The starting design is an antibody Fv directed at a RES domain-containing protein from a Gemmatimonadota bacterium.

Target sequence: MVSTPDQVLELWRVFPWDESAKTGARFSPSHIPPPTGRGRFDLPREISHVLYLAESPEHAVAEMIQPWRGRGLSAAHLRRATHPLALVRVTADISGTSVADLCDPEVLVNTGVAPDRSASRHRDVTQPLARRVWDRGFAGLRWWSSFWGDWHTCTLFTSRAAAGMSFGEPERLAITHAAVTGAAEWLGIELL

Starting design: VH: EVQLVQSGAEVKKPGESLKISCKGSGYRFIGSDIGWVRQMPGKGLEWMGIIDPRVSIARYSPSFQGQVTISADKSITTAYLQWSSLKASDTAMYYCARQFGNNGLWLMDLWGQGTLVTVSS VL: DIVMTQTPLSSPVTLGQPASISCRSSQSFDPESEHDKLSWLQQRPGQPPRLLIYEVDILDSGVPDRFSGSGAGTDFTLKISRVEAEDVGVYYCMQAEKEPDTFGGGTKVEIK

Backbone model:
């Protein structure tokens, strides 16, 4: 059993944006944050950094704003580290490797991973899983979102995937941005 | 109203068991985690652990591992903290708080009113 | 575990004057991170803690703008530009960079 990867993936991230940041620098669209050890699929830094990506603009925004469920979200909340949040498309050409789709039962059997979607939010389960996927030669993995079953996180191991990635033109997020209004509708968040 | 409401104060003797509760309302309970925080009399705050109520998986601070049990029942939007055998040193105020431990924001934004537990002979 | 050390332990302040509270981390927050998981909480007498600031410098909803946060690496600061009577209480920093989450020892702000 094998995963069914596309040769070129179209993915999205939300990030704090400095329009003057140099390519690859903190606050640029191409910045690869180091693993903290608290990320769902973090690997040891000496093995690879990881980039957490969404399959749609709405999902990328939802990952950032979901803590405001049951609370109102205002423009002031669309910021991190004193910078406005922006949305960017990430195109990943993974020709010559693959992403393990852990939502596919055949892939789970082939990788020796026992399916337990209920544990998909817990790093005591998900980090060893990410390491197993890495050890089998994959450039990344795809699994259920930590908070919503209809969405999927695509996580790329950047030491294997970075050469094939390109980043589109960022869009600054505002309360009126379609991805923000779409994510808020999905999550039941009031926009203020 | 978005709130966490905790069970009332308890007076217990050493060796007794206890289970205190934290009921969430006004928000999607399984969309976040519940953390537990101890405050001993006249002291600061100590993080005890966290539970994901969607799957009832808890993680504990090393100082509290094996000392308490954190659980949840999502069907009634309630988290629990329990002791099998209380000690006098468990006398403290216990808070639950909504916590976002597995997502991009790592904060405790909604707090229960606290449950005072007094353990004395 | 990351140890968070707060100073001062007590900060008596004249009404209308500024207060400044320091929080030092035993481990540096990563300068390449896009998120610094440092929060400030206020605990008024007899009340549960209340979130004031998250991500170092972002005010929670409903928190007056006389509160501000700053810092990086190992050193973080909470400032109150003009202390009001309602600001009396104990202030805690909290880190969530590395589990277990830990709090500073607290700083008592009081009116002298």
């Amino acid at each position: 059993m094998v995963s069914t990867p596309d040769q070129v993936l179209e993915l999205w991230r939300v990030f704090p944006w400095d329009e003057s940041a140099k390519t690859g620098a903190r606050f640029s669209p191409s910045h690869i944050p180091p693993p903290t050890g608290r990320g769902r699929f973090d690997l040891p830094r000496e093995i690879s950094h990881v980039l957490y990506l969404a399959e749609s603009p709405e999902h990328a925004v939802a990952e950032m704003i979901q803590p405001w469920r049951g609370r109102g979200l205002s423009a002031a909340h669309l910021r991190r580290a004193t910078h406005p949040l922006a949305l960017v498309r990430v195109t990943a050409d993974i020709s010559g490797t693959s992403v393990a789709d852990l939502c596919d039962p055949e892939v789970l059997v082939n990788t020796g991973v026992a399916p337990d979607r209920s544990a998909s939010r817990h790093r005591d389960v998900t980090q060893p899983l990410a390491r197993r996927v890495w050890d089998r030669g994959f450039a990344g993995l795809r699994w259920w979102s930590s908070f919503w079953g209809d969405w999927h996180t695509c996580t790329l191991f950047t030491s294997r995937a970075a050469a094939g990635m390109s980043f589109g033109e960022p869009e600054r997020l505002a309360i009126t941005h379609a991805a923000v209004t779409g994510a808020a509708e999905w999550l039941g968040i009031e926009l203020l | 109203e978005v709130q966490l409401v905790q069970s009332g104060a308890e007076v217990k003797k050493p060796g007794e068991s206890l289970k205190i509760s934290c009921k969430g309302s006004g928000y999607r309970f399984i969309g976040s985690d519940i953390g537990w925080v101890r405050q001993m009399p006249g002291k600061g705050l100590e993080w005890m652990g966290i539970i994901d109520p969607r799957v009832s998986i808890a993680r504990y601070s090393p100082s509290f591992q094996g000392q308490v049990t954190i659980s949840a029942d999502k069907s009634i939007t309630t988290a629990y903290l329990q002791w099998s055998s209380l000690k006098a040193s468990d006398t403290a105020m216990y808070y639950c708080a909504r916590q976002f431990g597995n997502n991009g924001l790592w904060l405790m934004d909604l707090w229960g009113q606290g449950t005072l537990v007094t353990v004395s002979s | 575990d990351i140890v968070m050390t707060q100073t001062p332990l007590s900060s008596p302040v004249t009404l209308g004057q500024p207060a400044s509270i320091s929080c030092r981390s035993s481990q540096s927050f990563d300068p390449e991170s896009e998120h610094d998981k440092l929060s400030w909480l206020q605990q008024r007498p007899g009340q549960p803690p209340r979130l004031l600031i998250y991500e170092v410098d972002i005010l929670d909803s409903g928190v007056p703008d006389r509160f501000s946060g700053s810092g990086a690496g190992t050193d973080f600061t909470l400032k109150i530009s003009r202390v009001e009577a309602e600001d009396v209480g104990v202030y805690y920093c909290m880190q969530a960079e590395k589990e277990p989450d830990t709090f500073g020892g607290g700083t008592k702000v009081e009116i002298k």

Every structure and every effect on binding described here is computed by a predictive model, not measured. Numbering runs sequentially along each chain rather than following an antibody scheme.

The Fv sits on an arginine-rich surface. Heavy-chain CDR-H3 lies against target Gln66 and Pro67, while CDR-H2 meets target Arg121 and His122. Acidic light-chain residues form salt bridges with the target's Arg13 and Arg45 (from CDR-L1), Arg71 (from CDR-L2), and Arg38 and Arg123 (from CDR-L3). Each step mutates the incumbent, the best design so far, and is compared with it.

## Step 1: heavy-chain L105M

When heavy-chain L105M is introduced, the predicted complex is about as tight as before. In CDR-H3, leucine rests against target loop residues Pro67 and Arg80. Methionine keeps both and also reaches target Trp68, but exchanging one hydrophobic side chain for another brings no evident gain. The starting design remains the incumbent.

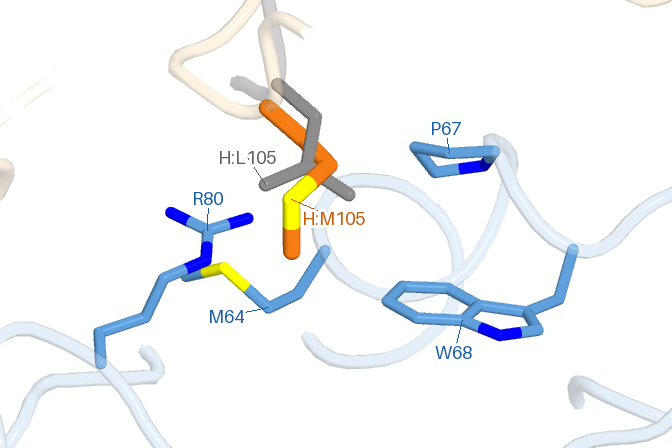
Heavy-chain L105M, with the old side chain in gray, the new one in orange, and target Met64, Pro67, Trp68 and Arg80 in blue. Here and below, any dashes link polar atoms that lie close in one sampled model; only those that persist from model to model count as bonds in the text.

## Step 2: heavy-chain Y27N, L105T; light-chain E34S, I58E

Modelled with the target, this variant is seemingly a much weaker binder, and it is dropped. In CDR-L1, light-chain Glu34 pairs with target Arg13, hydrogen-bonds to His31 and lies against Pro16 and Pro33; the shorter serine only grazes this patch. Heavy-chain Thr105 also loses the leucine's packing. These losses probably outweigh new hydrogen bonds from light-chain Glu58 to the target backbone, though no mutation is isolated. Heavy-chain position 27 makes no lasting contact either way.

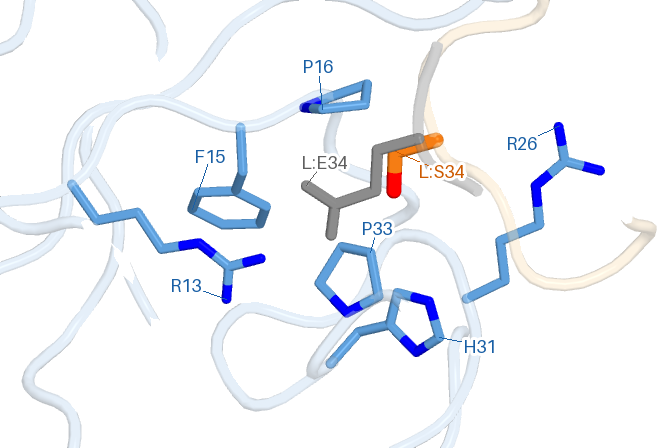
Light-chain E34S beside target Arg13, Pro16, His31 and Pro33.

## Step 3: heavy-chain I57H; light-chain E34L

Relative to the incumbent, this pair sharply reduces predicted binding and is discarded. Heavy-chain position 57 touches target His122 as either isoleucine or histidine. Light-chain Leu34, however, gives up the salt bridge to target Arg13 and the surrounding contacts, making only a backbone hydrogen bond to target Arg80. Losing the glutamate, a change shared with step 2, is the likelier cause.

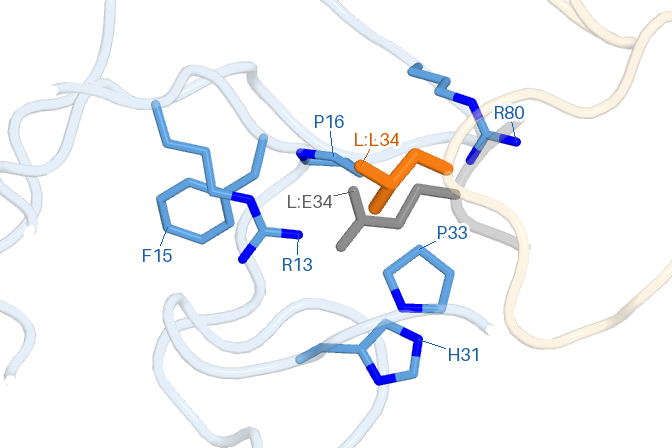
Light-chain E34L with target Arg13, Pro16, His31, Pro33 and Arg80.

## Step 4: heavy-chain V55D

Given heavy-chain V55D, the variant is expected to roughly equal the incumbent in binding. The CDR-H2 valine leans on target Ser118 and His122; aspartate leaves the serine and hydrogen-bonds to the histidine. Trading packing for a polar contact appears to be an even exchange, and the incumbent stays.

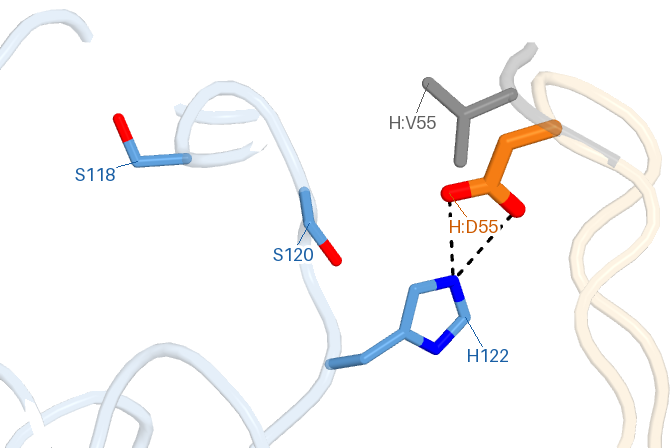
Heavy-chain V55D near target Ser118, Ser120 and His122.

## Step 5: heavy-chain D109L; light-chain I58N

Owing to these two mutations, the modelled complex strengthens, and the variant becomes the incumbent. At the base of CDR-H3, heavy-chain Leu109 forfeits the aspartate's salt bridge to target Arg71 but still lies against that residue and now reaches Pro67, a natural partner for a nonpolar side chain. In CDR-L2, light-chain Ile58 rests on target Arg79, whereas asparagine only brushes the area. Light-chain Asp60 also gains a hydrogen bond to target Trp68. Better coverage of the proline may help, but the credit belongs to the pair.

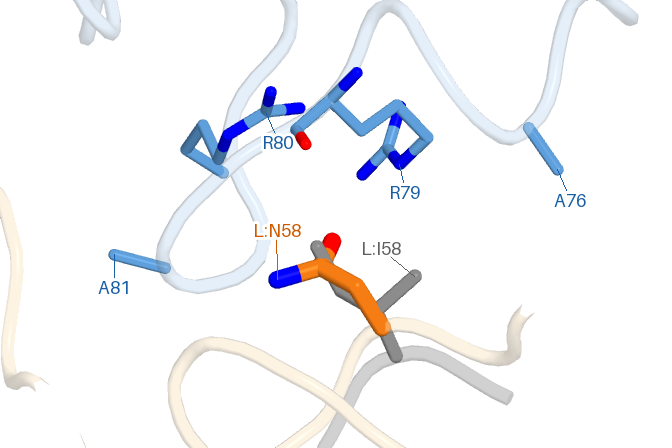
Light-chain I58N with target Ala76, Arg79, Arg80 and Ala81.

## Step 6: light-chain D30I, Y54D, D60S, S61N

When these four mutations are introduced, the predicted complex is far weaker, so none is kept. Light-chain Ile30 and Ser60 cannot form the aspartates' salt bridges to target Arg45 and Arg71, although the serine hydrogen-bonds to the latter. Light-chain Y54D removes a framework ring that lies against target Trp68 and His77, while light-chain Asn61 still touches that histidine. Lost charge pairing and lost aromatic packing are both plausible causes.

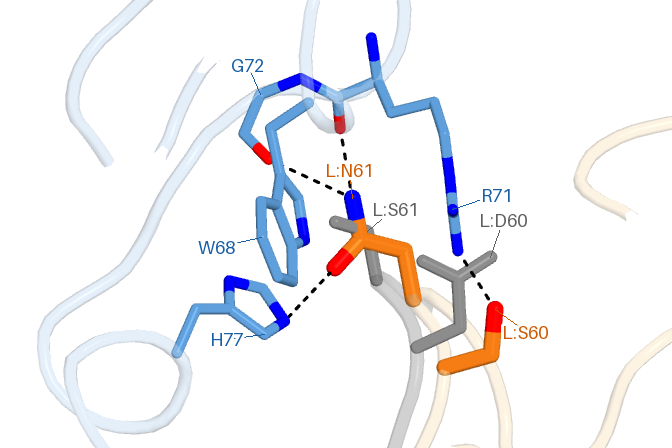
Light-chain S61N and D60S with target Trp68, Arg71, Gly72 and His77.

## Step 7: heavy-chain R28L, S32K, N102D; light-chain D57R

In the model, this variant seems no different as a binder, and the incumbent holds. Heavy-chain N102D exchanges a hydrogen bond to target Glu63 for a salt bridge to target Arg40. Heavy-chain S32K swaps a backbone hydrogen bond to target Arg121 for a bond to Gln66. Heavy-chain Leu28 stays peripheral, and light-chain Arg57 settles against target Ala81. The polar contacts seem to be rearranged without net benefit.

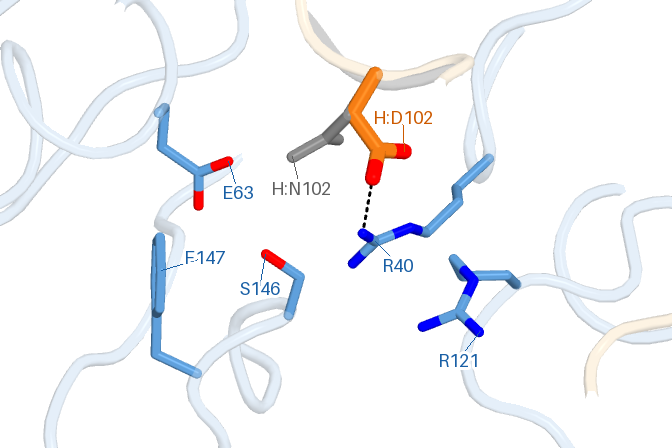
Heavy-chain N102D among target Arg40, Glu63, Arg121, Ser146 and Phe147.

## Step 8: heavy-chain S32H, R54I, R59T; light-chain E99Y

These mutations do essentially nothing to predicted binding and are not carried forward. Replacing heavy-chain Arg54 and Arg59 removes positive charges close to target Arg121, Arg38 and Arg123, and the new isoleucine reaches target Trp148. Meanwhile, light-chain E99Y loses salt bridges to target Arg38 and Arg123. Heavy-chain His32 keeps the serine's backbone bond. Relieved repulsion and lost attraction may cancel.

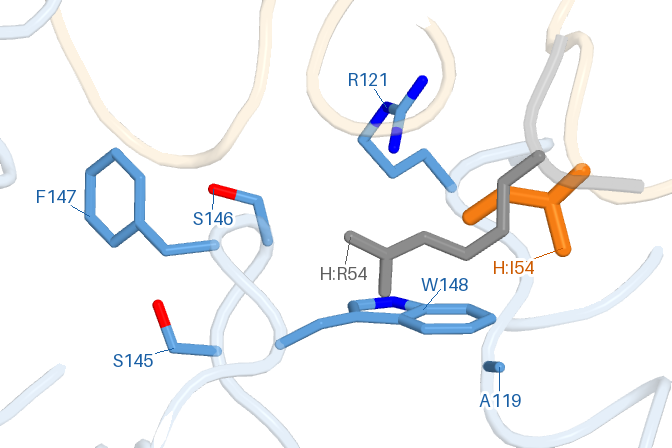
Heavy-chain R54I near target Ala119, Arg121 and Trp148.

## Step 9: heavy-chain V55D, L105M; light-chain D30E, H35F

Given these four mutations, the variant is expected to surpass the incumbent in binding, and it takes over. Light-chain Glu30 keeps the salt bridge to target Arg45, and its longer side chain also meets Pro34 and Thr36. Light-chain Phe35 retains the histidine's contacts with target Met64 and Arg80 and adds the nonpolar Pro16.

Heavy-chain Asp55 pairs with target Arg121 and hydrogen-bonds to His122, while heavy-chain Met105 extends from target Pro67 to Trp68 and Arg80. Each heavy-chain mutation is neutral alone on the starting design, so the gain may come from the light-chain pair or from the combination in this newer background.

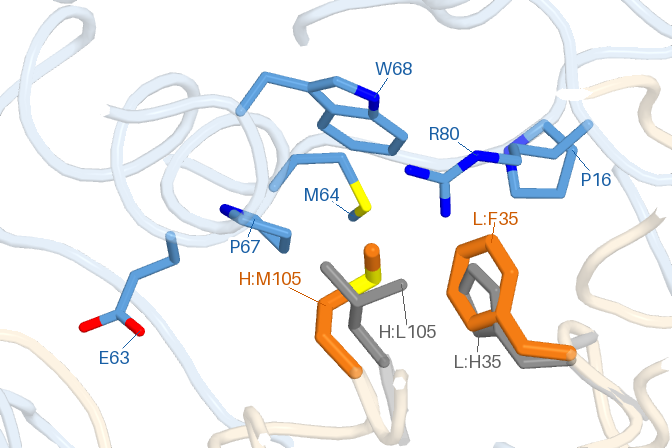
Heavy-chain L105M and light-chain H35F with target Pro16, Met64, Pro67, Trp68 and Arg80.

## Step 10: heavy-chain N103D

With heavy-chain N103D, the computed complex holds together much as before. The CDR-H3 asparagine only skims target Arg40, Glu63 and Ser146. Aspartate hydrogen-bonds to the backbone of that arginine without pairing with its charge. The extra bond yields no clear advantage, and the incumbent stands.

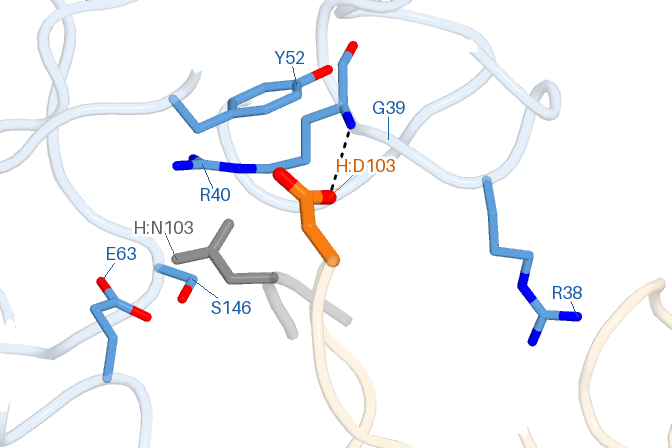
Heavy-chain N103D near target Arg40, Tyr52, Glu63 and Ser146.

## Step 11: heavy-chain R28N; light-chain E32D

When this pair is introduced, predicted binding is essentially no different, and neither mutation is kept. Heavy-chain R28N removes a positive charge near target Arg69 but also loses contact with Trp148. Light-chain Asp32 preserves the backbone hydrogen bond to target His31 and the packing against Pro34, which may be why the shorter acid is tolerated.

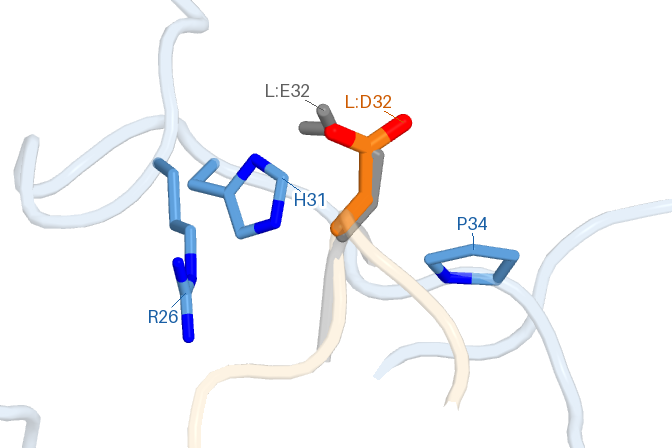
Light-chain E32D beside target Arg26, His31 and Pro34.

## Step 12: heavy-chain G104F

Modelled in the complex, the heavy-chain G104F variant is seemingly a stronger binder and becomes the incumbent. This CDR-H3 glycine has no stable contact, whereas phenylalanine lies against target Tyr52 on a strand and Glu63 and Met64 on a helix. Its neighbours engage further too: heavy-chain Asn102 bonds to the backbone of target Glu63, and heavy-chain Met105 touches target Met64 in place of Trp68. The gain belongs to this mutation, but could reflect either the ring's packing or a less flexible loop.

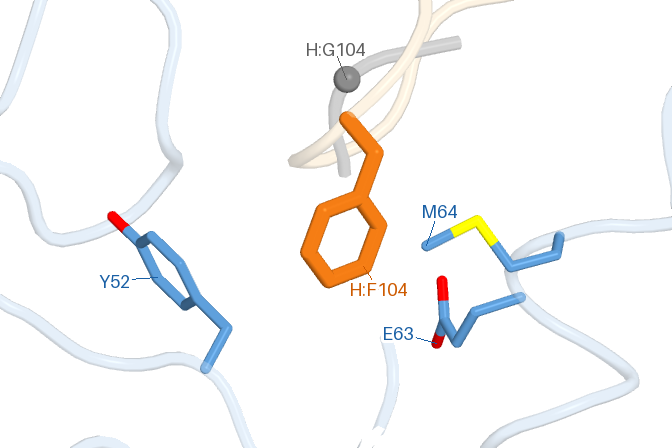
Heavy-chain G104F with target Tyr52, Glu63 and Met64.

## Step 13: light-chain E32I, A96E

The predicted effect of this pair is to reduce binding greatly, and it is rejected. Light-chain Ile32 loses the backbone hydrogen bond to target His31 and only grazes Pro33 and Pro34. In CDR-L3, light-chain Glu96 keeps the alanine's backbone bond to target Arg38 but gains no salt bridge. A loosened CDR-L1 or a poorly accommodated new charge could be responsible.

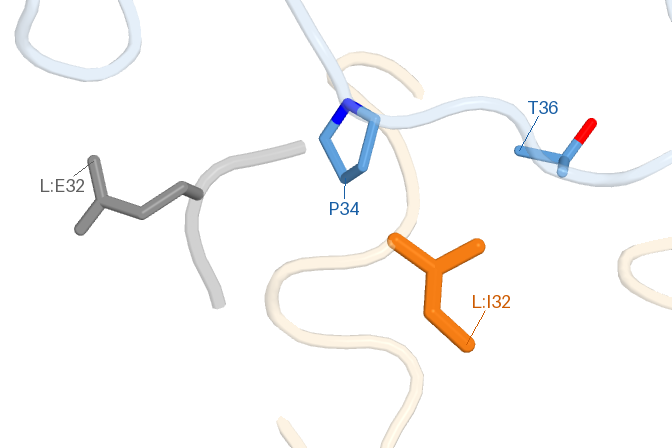
Light-chain E32I near target Pro34 and Thr36, with the old binder superimposed on the new pose.

## Step 14: heavy-chain F104N

Given heavy-chain F104N, the variant is expected to about match the incumbent, which keeps its phenylalanine. Asparagine loses the ring's packing and makes only glancing contact with target Met64, so the contacts do not explain the tie. It suggests that the gain in step 12 may owe more to replacing glycine than to adding an aromatic ring.

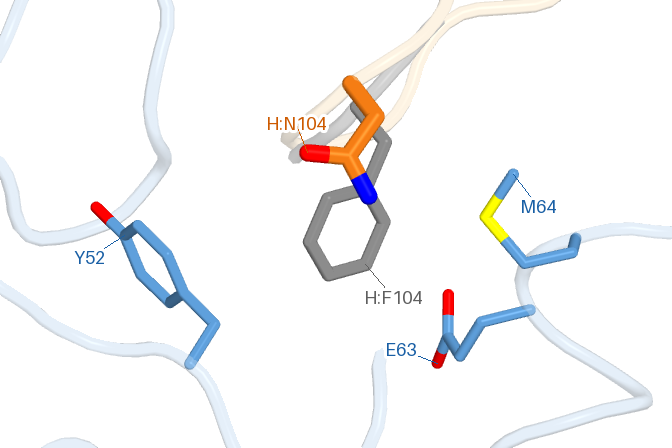
Heavy-chain F104N with target Tyr52, Glu63 and Met64.

## Step 15: light-chain D101I

After light-chain D101I, the modelled complex stays about as strong, and the incumbent is unchanged. The CDR-L3 aspartate forms a salt bridge with target Arg38, which isoleucine hardly reaches. Light-chain Glu99 also pairs with that arginine, which may make a second acid dispensable.

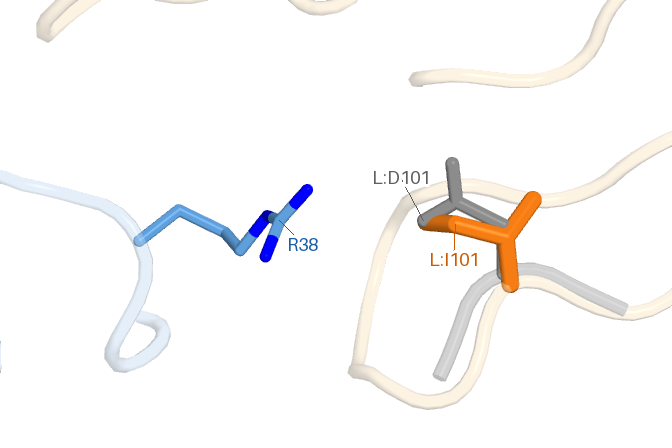
Light-chain D101I beside target Arg38.

## Step 16: heavy-chain N103D

When heavy-chain N103D is introduced again, now next to heavy-chain Phe104, the predicted complex is about as tight as the incumbent's. Asparagine already bonds to the backbone of target Arg40 and touches Tyr52. Aspartate keeps both contacts and adds a salt bridge to the arginine, perhaps offset by the cost of stripping water from a charge. The asparagine stays.

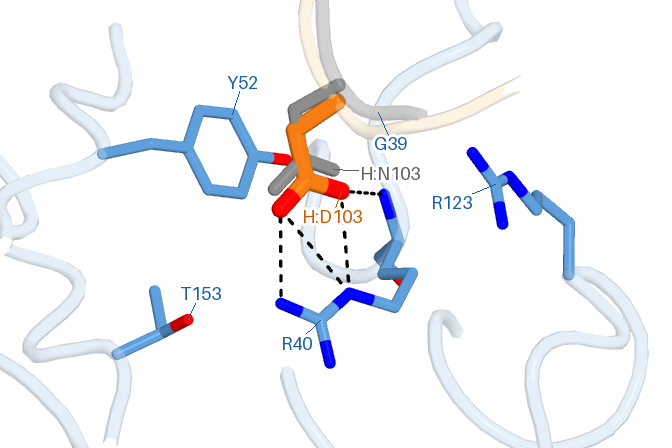
Heavy-chain N103D among target Gly39, Arg40, Tyr52 and Arg123.

## Step 17: heavy-chain N103M; light-chain E30W, E34F, D101W

As modelled, this variant appears to be a far weaker binder, and it is set aside. The light-chain mutations remove salt bridges to target Arg45, Arg13 and Arg38, respectively, and heavy-chain Met103 loses the bond to the backbone of target Arg40. Light-chain Phe34 packs broadly, reaching target Phe15 and Phe27, yet this does not rescue the variant. Since step 15 shows that light-chain Asp101 can be replaced, suspicion falls more on the lost CDR-L1 acids, though the added bulk may also matter.

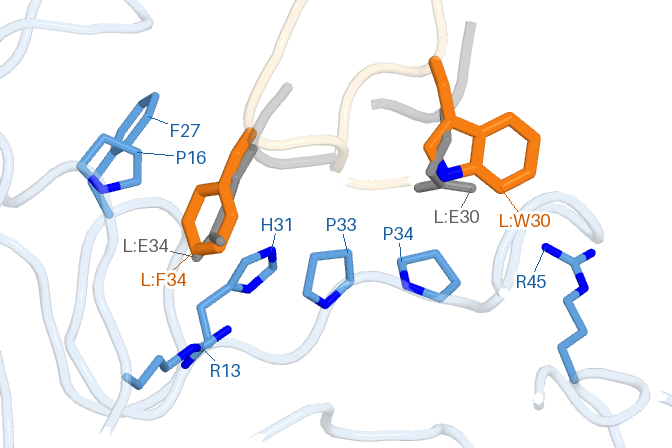
Light-chain E34F and E30W with target Arg13, Pro16, Phe27, Pro34 and Arg45.

## The resulting design

The best design overall is the one from step 12: VH: EVQLVQSGAEVKKPGESLKISCKGSGYRFIGSDIGWVRQMPGKGLEWMGIIDPRDSIARYSPSFQGQVTISADKSITTAYLQWSSLKASDTAMYYCARQFGNNFMWLMLLWGQGTLVTVSS VL: DIVMTQTPLSSPVTLGQPASISCRSSQSFEPESEFDKLSWLQQRPGQPPRLLIYEVDNLDSGVPDRFSGSGAGTDFTLKISRVEAEDVGVYYCMQAEKEPDTFGGGTKVEIK

It carries heavy-chain V55D, G104F, L105M and D109L, and light-chain D30E, H35F and I58N. It is predicted to bind far better than the starting design, and its interface is modelled with confidence.

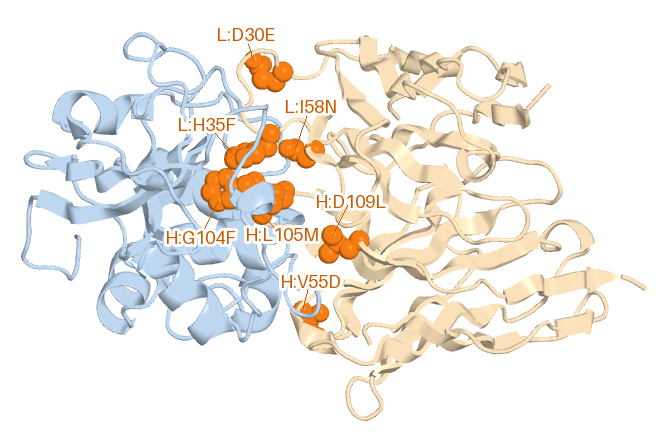
The whole final complex, with the target in pale blue, the binder in pale orange and side chains that differ from the start as orange spheres.

## What this target wants from a binder

The predictions favor nonpolar packing around target Met64 and Pro67, together with acids facing the surrounding arginines. Heavy-chain Phe100, Met105, Leu107 and Leu109 and light-chain Phe35 supply that packing, with light-chain Tyr54 against target Trp68. Heavy-chain position 105 accepts leucine or methionine. At heavy-chain position 104, phenylalanine is favored over glycine, though asparagine does about as well as phenylalanine.

Among the acids, the case is strongest for light-chain Glu34, opposite target Arg13: every variant replacing it is predicted to bind far more weakly, although each has other mutations too. The favored designs also keep light-chain acids at position 30 for target Arg45, position 32 beside target His31 and position 60 for target Arg71. Heavy-chain Asp52 pairs with target Arg121, but its importance is untested.

The predictions argue against combinations that swap CDR-L1 acids for hydrophobic or small side chains, or that strip packing from the target's Pro67 and Trp68. They do not reward every salt bridge: adding one at heavy-chain position 103 or removing one at light-chain position 101 changes little. What they favor is preserving the CDR-L1 charge pairs while improving the fit in and around CDR-H3.